Side-chain substitutions in a nanobody against an Aeromonas salmonicida VgrG/Pvc8 family protein

The target is a VgrG/Pvc8 family contractile injection system protein from Aeromonas salmonicida, possibly a single domain of it: MAQSTGLQFTVKVGALADSTFVVASFKLEEGLNRPFNLKLEVASHQPDIDFGAVLDQPCELLVWYNGELQRRVCGVVSEFAQGDSGFRRTRYSLEVKPALWRLSLRQ

The starting binder is a nanobody (VHH) of 121 residues: QVQLQESGGGLVQAGGSLRLSCAASRSISSFLMLNWYRQPPGMQRELVATIFFPLLNIYADSVKGRFTISRDRARNTVYLQMNSLKPEDTGVYYCNASSEWSGGKPDPEYWGQGTQVTVSS

Folding the sequences together gives this model.
């Protein structure tokens, strides 16, 4: 039986409405060195979301504990893929370069 | 396959301190979450502290300001510094790690065997 952590995660992408994506899962790839990559699996009731509205856009993963915001993990969407459509839901995959990575590159 | 081994538990007077260690058999840099749980006598296991990568530390309300979670990447070890201990902190403390968040929980999870902490009044 898994223990409740009290943790919740939400995501914001570019100019899309905050309700556009629901986080299903995510992981940080260890990376072959630096930078780390954040891989997100999300769901949306919107099919066929425009790639231009997501790719290369700002992305924030929001970390909540017991309803209180703890941290924003900020980055840029480097990959976006549309997956299977289910019952009123479409799956999408995002790869995000964290904001810390971007600062080290000195854009 | 990941092995986690806790140490540093024991008997301590109320108001005292203990430092728990959790040695991992592989790099702790590969984990999304590194956690300490505890199971008080006759109660369910509860989350005490979490390191959520990158470097976000989260604490249960009952231990905020008294406990500090940390890690030493070079020694591949997670620590729990427990100060101002109370009898209510008595229990078996478990180290836990996971590489992914899926289905509303850490998954997969790896657990240590636990170390007993007893705080006498």
């Amino acid at each position: 039986m898994a223990q409740s952590t009290g943790l919740q995660f939400t995501v914001k992408v570019g100019a899309l409405a905050d309700s556009t994506f629901v986080v299903a899962s995510f992981k940080l790839e260890e990376g072959l060195n630096r930078p780390f990559n954040l891989k997100l699996e999300v769901a949306s009731h919107q099919p066929d979301i425009d790639f231009g509205a997501v790719l290369d856009q700002p992305c924030e993963l929001l970390v909540w504990y017991n309803g209180e915001l703890q941290r924003r993990v900020c980055g840029v969407v480097s990959e976006f893929a549309q997956g299977d459509s289910g019952f009123r839901r479409t799956r999408y995959s995002l790869e995000v370069k964290p904001a810390l990575w971007r600062l080290s590159l000195r854009q | 396959q990941v092995q986690l081994q806790e140490s540093g538990g024991g008997l301590v007077q109320a108001g005292g301190s203990l430092r728990l260690s959790c040695a991992a058999s592989r790099s702790i840099s590969s984990f999304l979450m590194l956690n300490w749980y505890r199971q008080p006598p006759g109660m369910q296991r509860e989350l005490v502290a979490t390191i959520f990568f990158p470097l976000l530390n989260i604490y249960a309300d009952s231990v905020k300001g008294r406990f500090t979670i940390s890690r030493d990447r070079a020694r591949n070890t997670v620590y729990l510094q427990m100060n101002s201990l109370k009898p209510e902190d008595t229990g078996v403390y478990y180290c836990n790690a996971s590489s992914e968040w899926s289905g509303g929980k850490p998954d997969p999870e790896y657990w240590g065997q636990g170390t007993q902490v007893t705080v006498s009044s």

The site is a largely hydrophobic face of the target's strands, including L7, F9, F26, L28, V63 and Y65, with loop residues Q3, T5 and F36. In the starting binder, W101 of CDR3 lies against target L7, F9 and F26 and forms a backbone hydrogen bond with F26, which L32 of CDR1 also touches. From CDR2, F52 covers target F9, F26 and V63, F53 meets L28 and F36, L56 rests on V63, Q70 and R71, and I58 meets Y65.

Numbering is sequential along each chain and follows no antibody scheme, and every substitution is in the binder. All structures and outcomes here are computed, and none rests on a measurement.

Predicted binding strength for the first mutant, S30E with G103P, is lower than for the starting design. Binder S30 in CDR1 originally grazes target E30, and G103 in CDR3 grazes target A24. The mutant cannot be placed reliably on the target. Repulsion between the two glutamates is plausible, but the proline may also contribute.

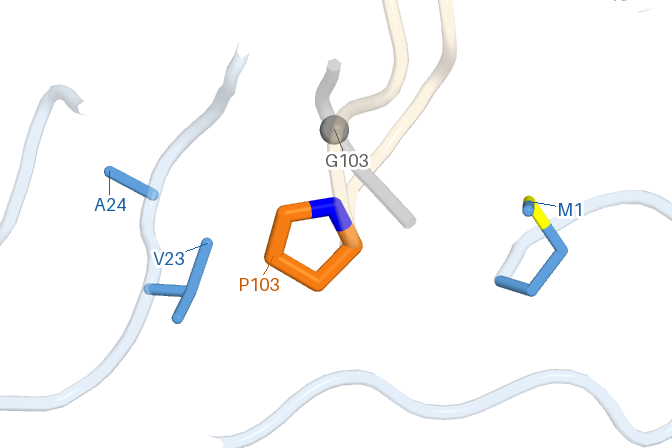
G103P near target M1, V23 and A24, with the old side chain in gray, the new one in orange and target residues in blue. The close-ups each come from a single predicted structure, whose polar contacts are dashed; a bond that most other predictions lack is treated as absent in the text.

L32W in CDR1 is predicted to disfavor binding. The leucine sits against target F26, whereas the tryptophan mutant has no dependable binding position. The likely reading is that this spot lacks room for an indole.

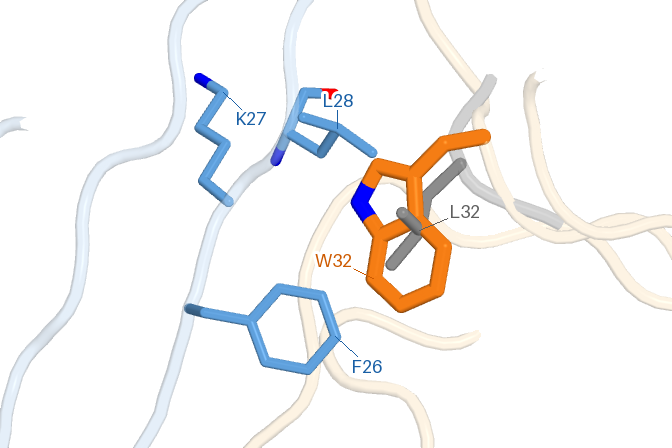
L32W beside target F26, K27 and L28.

It seems from the prediction that P54Y with P108N, placed in the starting design, is strongly favorable to binding. Neither proline has a steady target contact. The new Y54 in CDR2 lies against target E30, while N108 in CDR3 still makes no lasting contact. Binder F52 also gains target L28, and F53 gains E29 and E30. A larger side chain and a freer backbone at 54 may help CDR2 settle, though the two substitutions are not tested apart. Both are carried forward.

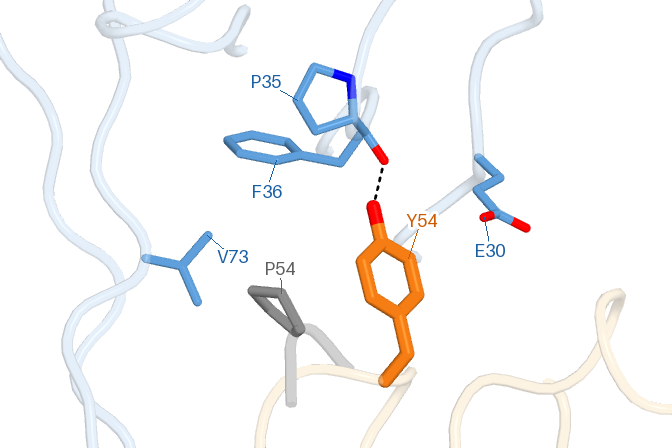
P54Y with target E30, P35, F36 and V73.

Modelled binding strength for the F53Y mutant is far lower than for the best design so far. The phenylalanine contacts target L28, E29, E30 and F36. Tyrosine keeps L28 and E30 and hydrogen-bonds to both the backbone and side chain of E30, but loses E29 and F36. The new bonds apparently fail to repay the lost packing and the cost of taking a hydroxyl out of water.

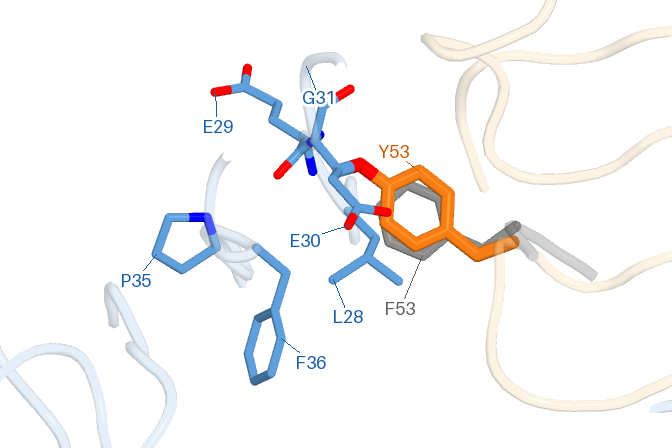
F53Y among target L28, E29, E30 and F36.

F53K in CDR2 with G103F in CDR3 is expected to disfavor binding strongly. Beforehand, binder F53 has the contacts just described, and G103 shares a backbone hydrogen bond with target A24. Afterwards no trustworthy complex emerges. Lysine may suit target L28 and F36 poorly despite the nearby glutamates, and the bulk at 103 may add to the problem.

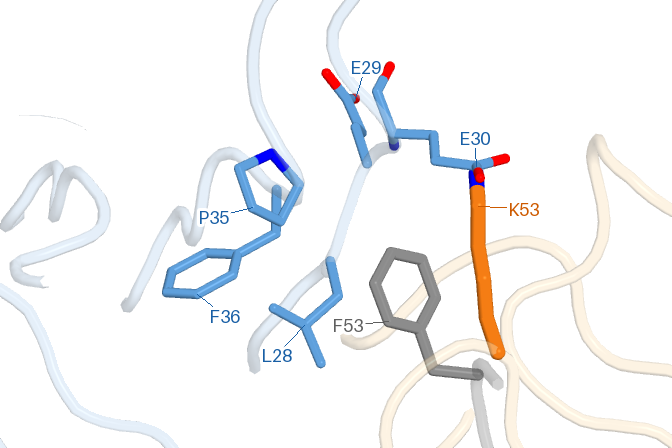
F53K laid onto the earlier design's pose, near target L28, E29, E30 and F36.

Placed in the best design so far, L55M with L56G is computed to be very unfavorable. In CDR2, L55 makes a backbone hydrogen bond to target R71, and L56 leans on Q70 and R71. M55 instead meets target V73, and G56 only brushes R71. The binder shifts, with F52 losing target F26 and L28. This suggests that the leucine at 56 helps to brace the loop.

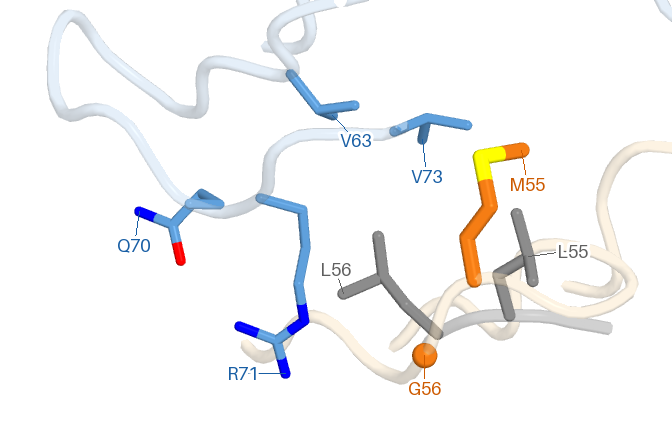
L55M and L56G with target V63, Q70, R71 and V73.

Predicted binding strength for G103P alone is about level with the best design so far. Proline has no amide hydrogen, and the backbone bond to target A24 gives way to faint contact with A2 and A24. Binder W101 trades target L7 for V23, A24 and S25, which may compensate, and P106 loses target T5. This points toward S30E as the trouble in the first mutant, although the background differs. Glycine is retained.

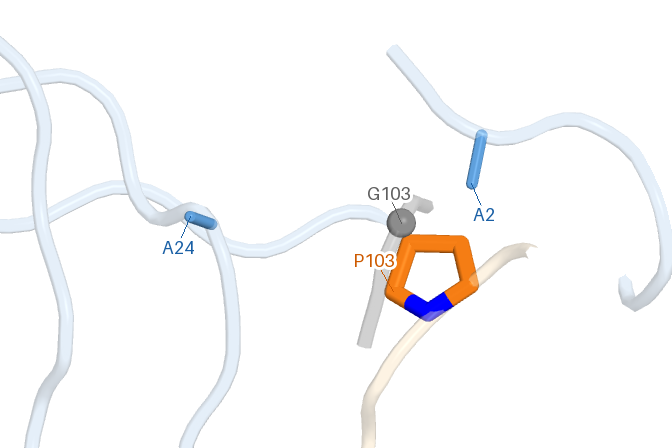
G103P beside target A2 and A24.

T50V in CDR2 has a roughly neutral influence on predicted binding. Neither threonine nor the similarly sized valine holds a steady target contact. Elsewhere, binder F53 exchanges target E29 for V73, while M33 loses target L7 and F52 loses L28, with little apparent net effect. The substitution is not kept.

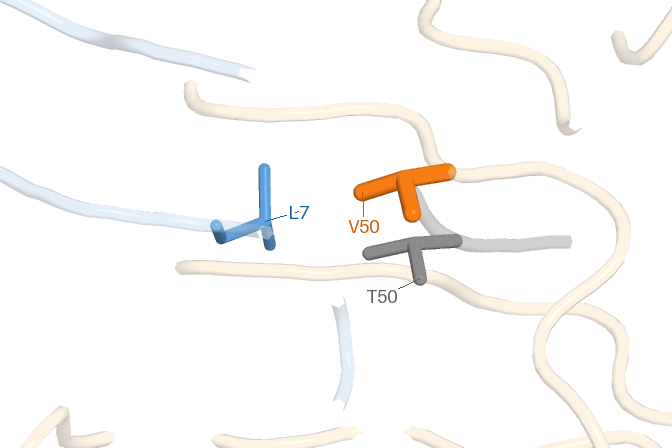
T50V with target L7.

It seems that I58S with S102T is unfavorable to modelled binding. Serine at 58 in CDR2 still touches target Y65, and threonine at 102 in CDR3 turns light contact with target A24 and S25 into firmer contact with S25. The contacts do not explain the decline, though serine offers the tyrosine ring much less nonpolar surface than isoleucine does.

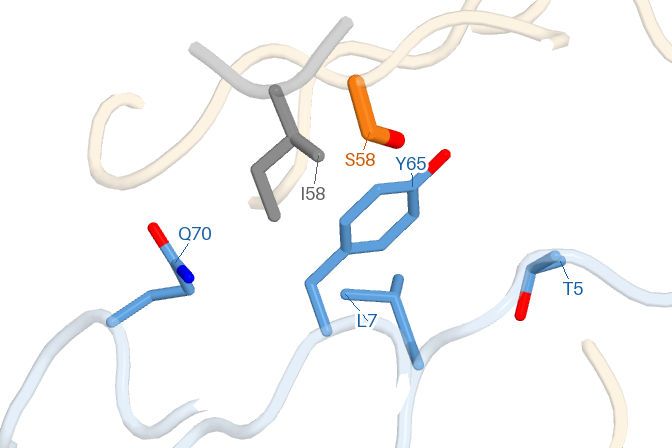
I58S near target T5, L7, Y65 and Q70.

Computed binding strength for S99N with P106L, both in CDR3, is far lower than for the best design so far. Binder position 99 stays marginal, skimming target K27 before and K27 and L28 after. P106 rests on target T5, a contact that leucine loses, and binder F52 and F53 lose target L28 and E29 respectively. Proline's rigidity may help shape CDR3, but N99 could share the blame.

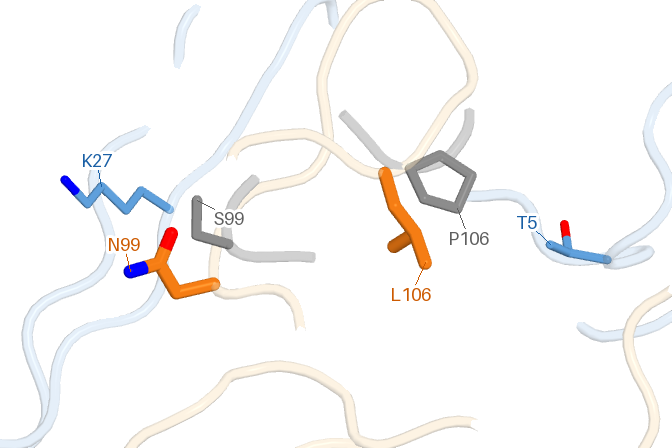
S99N and P106L with target T5 and K27.

F53G with S102P is predicted to have about a neutral influence on binding. Glycine gives up the ring's contacts, leaving only a slight touch on target E30, while P102 settles against target S25. Binder Y54 gains a backbone hydrogen bond to target E30 and contact with target G31 and L32. These gains may offset the losses, which include a salt bridge from binder R73 to target E30. The ring at 53 thus appears dispensable in this setting, but neither substitution is kept.

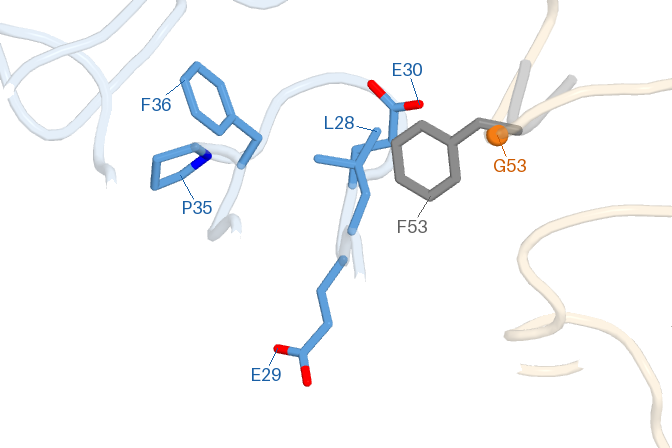
F53G with target L28, E29, E30 and F36.

In the best design so far, L32D with F52Y is expected to be highly unfavorable to binding. Binder L32 covers target F26 and L28, and F52 covers those two along with F9 and V63. The mutant finds no convincing placement. A carboxylate and a hydroxyl are probably both costly to bury on this nonpolar patch, though their shares are unknown.

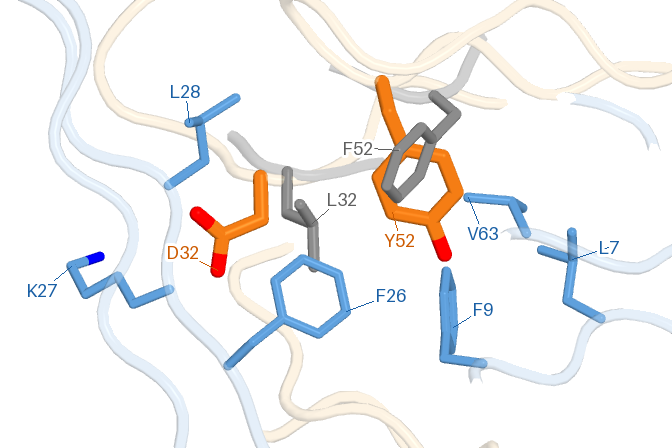
F52Y and L32D with target F9, F26, L28 and V63.

Predicted binding strength for the L56S mutant is far lower than for the best design so far. Leucine lies along target Q70 and R71, and with serine the binder's position becomes uncertain. This single substitution isolates position 56. Glutamine and arginine have nonpolar stems beneath their polar tips, which leucine can presumably cover and serine cannot.

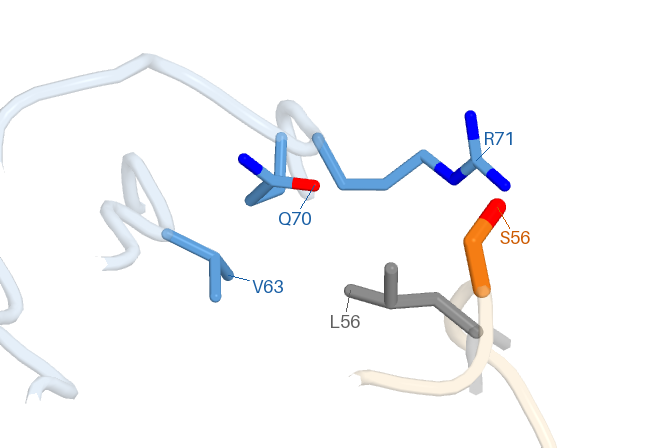
L56S laid onto the earlier design's pose, with target V63, Q70 and R71.

L56G with S102D strongly disfavors binding in the prediction. It removes the side chain that meets target Q70 and R71 and puts a charge where serine lightly touches target A24 and S25. No reliable complex results. Given L56S, losing the leucine could be explanation enough, so little can be said about the aspartate.

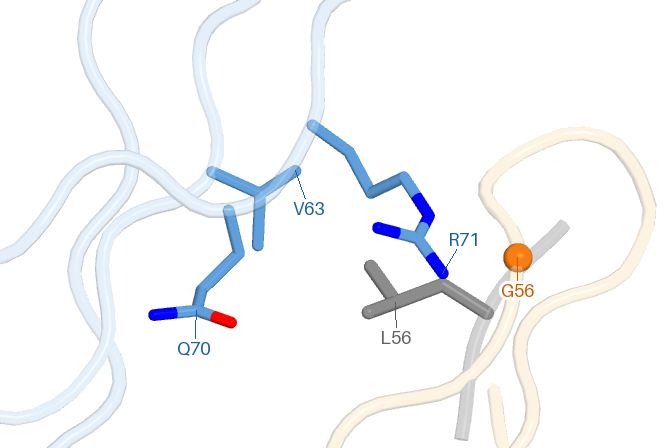
L56G near target V63, Q70 and R71.

It seems that L32S with I58L is very unfavorable to computed binding. Binder position 32 goes from solid contact with target F26 and L28 to a glancing one with L28, and F53 loses target E29 and E30. L58 keeps target Y65 and adds L7 and Q70. The lost hydrophobic cover at 32 is therefore the likelier cause, although it is not isolated.

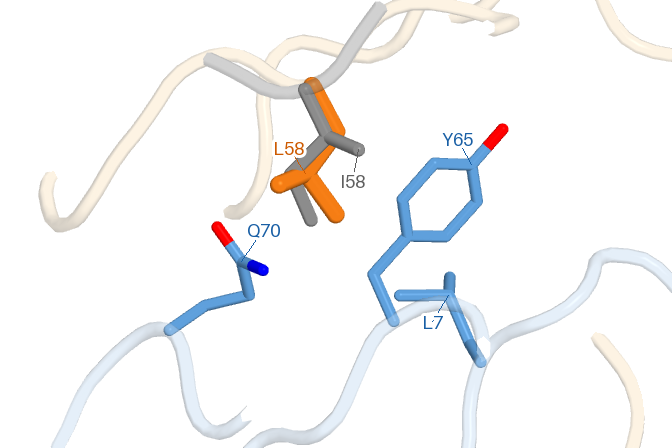
I58L with target L7, Y65 and Q70.

Modelled binding strength for I58M with G103Y is lower than for the best design so far. Methionine keeps target Y65 and adds L7, and tyrosine preserves glycine's backbone bond to target A24. The contacts leave this result unexplained. Ordering a flexible methionine, or fitting a large residue in place of glycine, may carry a cost.

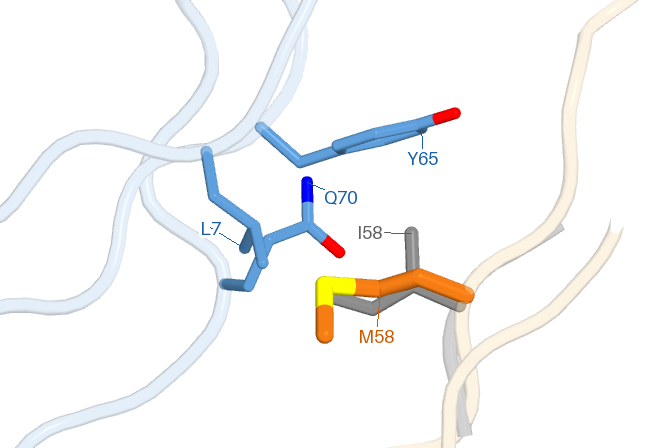
I58M beside target L7, Y65 and Q70.

F52L in CDR2 is predicted to favor binding. Leucine keeps target F9 and V63 but gives up F26 and L28. Its binder neighbor F53 leaves target E29 and E30 for F26, L61 and V73, while binder M33 loses target L7. The smaller, still nonpolar residue seems to let the adjacent ring reach more hydrophobic surface. F52L is carried forward.

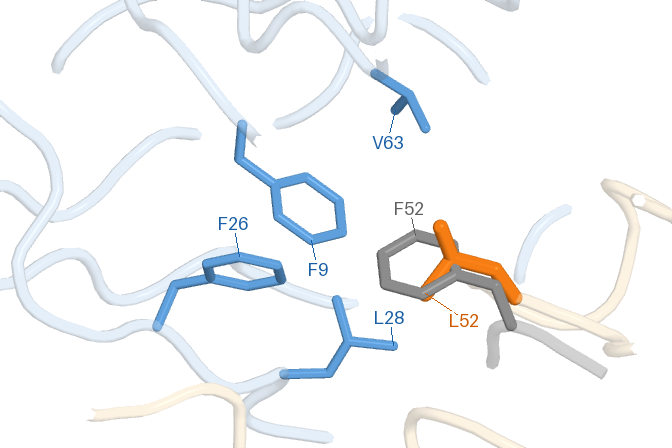
F52L among target F9, F26, L28 and V63.

Added to the best design so far, F53L with L55Y is computed to be favorable to binding. Binder F53 sits firmly against target F26, L28, L38, L61 and V73, whereas leucine loses F26 and only skims the rest. Binder position 55 swaps a faint contact with target R71 for one with V73. These lighter contacts do not account for the gain, and neither substitution can take the credit alone. Both are carried forward.

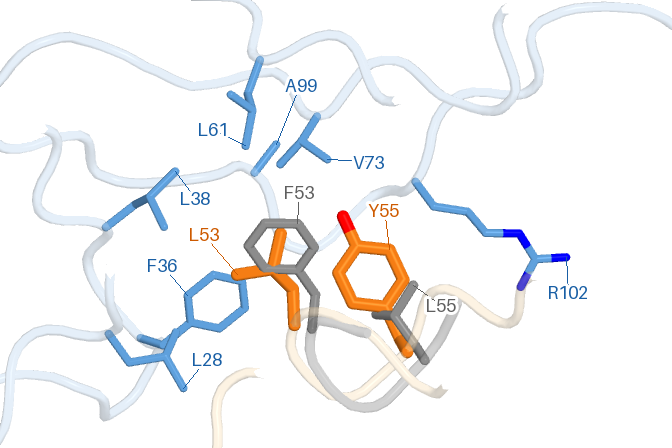
F53L and L55Y with target L28, F36, L38, L61 and V73.

Predicted binding strength for L52R with I58M is far lower than for the best design so far. Binder L52 sits on target F9 and V63, and I58 on target L7 and Y65, but the mutant has no well-defined placement. Burying arginine's charge is the likeliest cause, although I58M also appears in an earlier unfavorable pair.

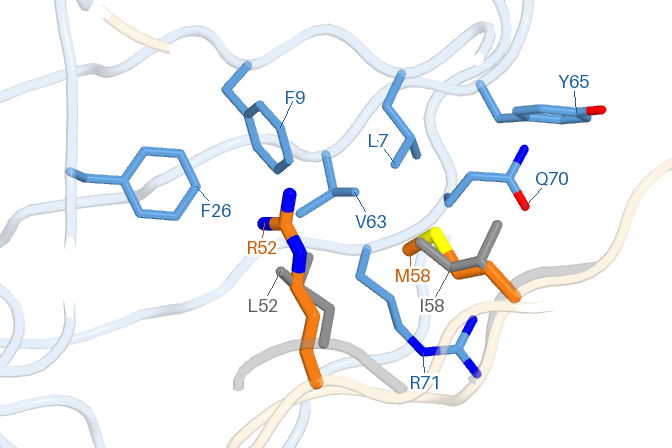
I58M and L52R laid onto the earlier design's pose, with target L7, F9, V63 and Y65.

The best design overall carries F52L, F53L, P54Y, L55Y and P108N. It is predicted to bind far better than the start, and its interface is modelled with confidence.

Its sequence is: QVQLQESGGGLVQAGGSLRLSCAASRSISSFLMLNWYRQPPGMQRELVATILLYYLNIYADSVKGRFTISRDRARNTVYLQMNSLKPEDTGVYYCNASSEWSGGKPDNEYWGQGTQVTVSS

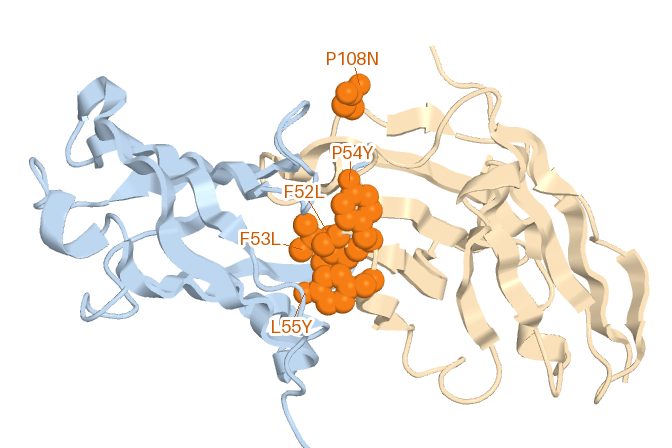
The whole final complex, with the target in pale blue, the binder in pale orange and the side chains that differ from the start as orange spheres.

The predictions favor a binder that covers this target's strands with nonpolar side chains of moderate size. Leucine suits binder position 32, on target F26 and L28, position 52, on F9 and V63, and position 56, along R71. Isoleucine at 58 covers target L7 and Y65, and no mutant replacing it does better, though each includes a second substitution. Binder Y54 ends up against target L28 and F36. It arrives together with N108, just as L53 arrives with Y55, so these residues are supported as pairs.

In CDR3, the favored design keeps the large aromatic W101 on target L7, F9 and F26, with backbone hydrogen bonds from W101 to target F26 and from G103 to target A24. Binder E100 meets target K27, and P106 and framework L47 meet target T5. W101, E100 and L47 are never varied, so the case for them rests on modelled contacts alone.

The predictions argue against tryptophan at binder position 32, tyrosine at 53 and a small residue at 56. On the evidence of paired substitutions, they also argue against polar or charged residues at 32 and 52, and lysine at 53. They favor a good nonpolar fit across CDR1 and CDR2, and added contacts or hydrogen bonds alone are a poor guide to stronger predicted binding.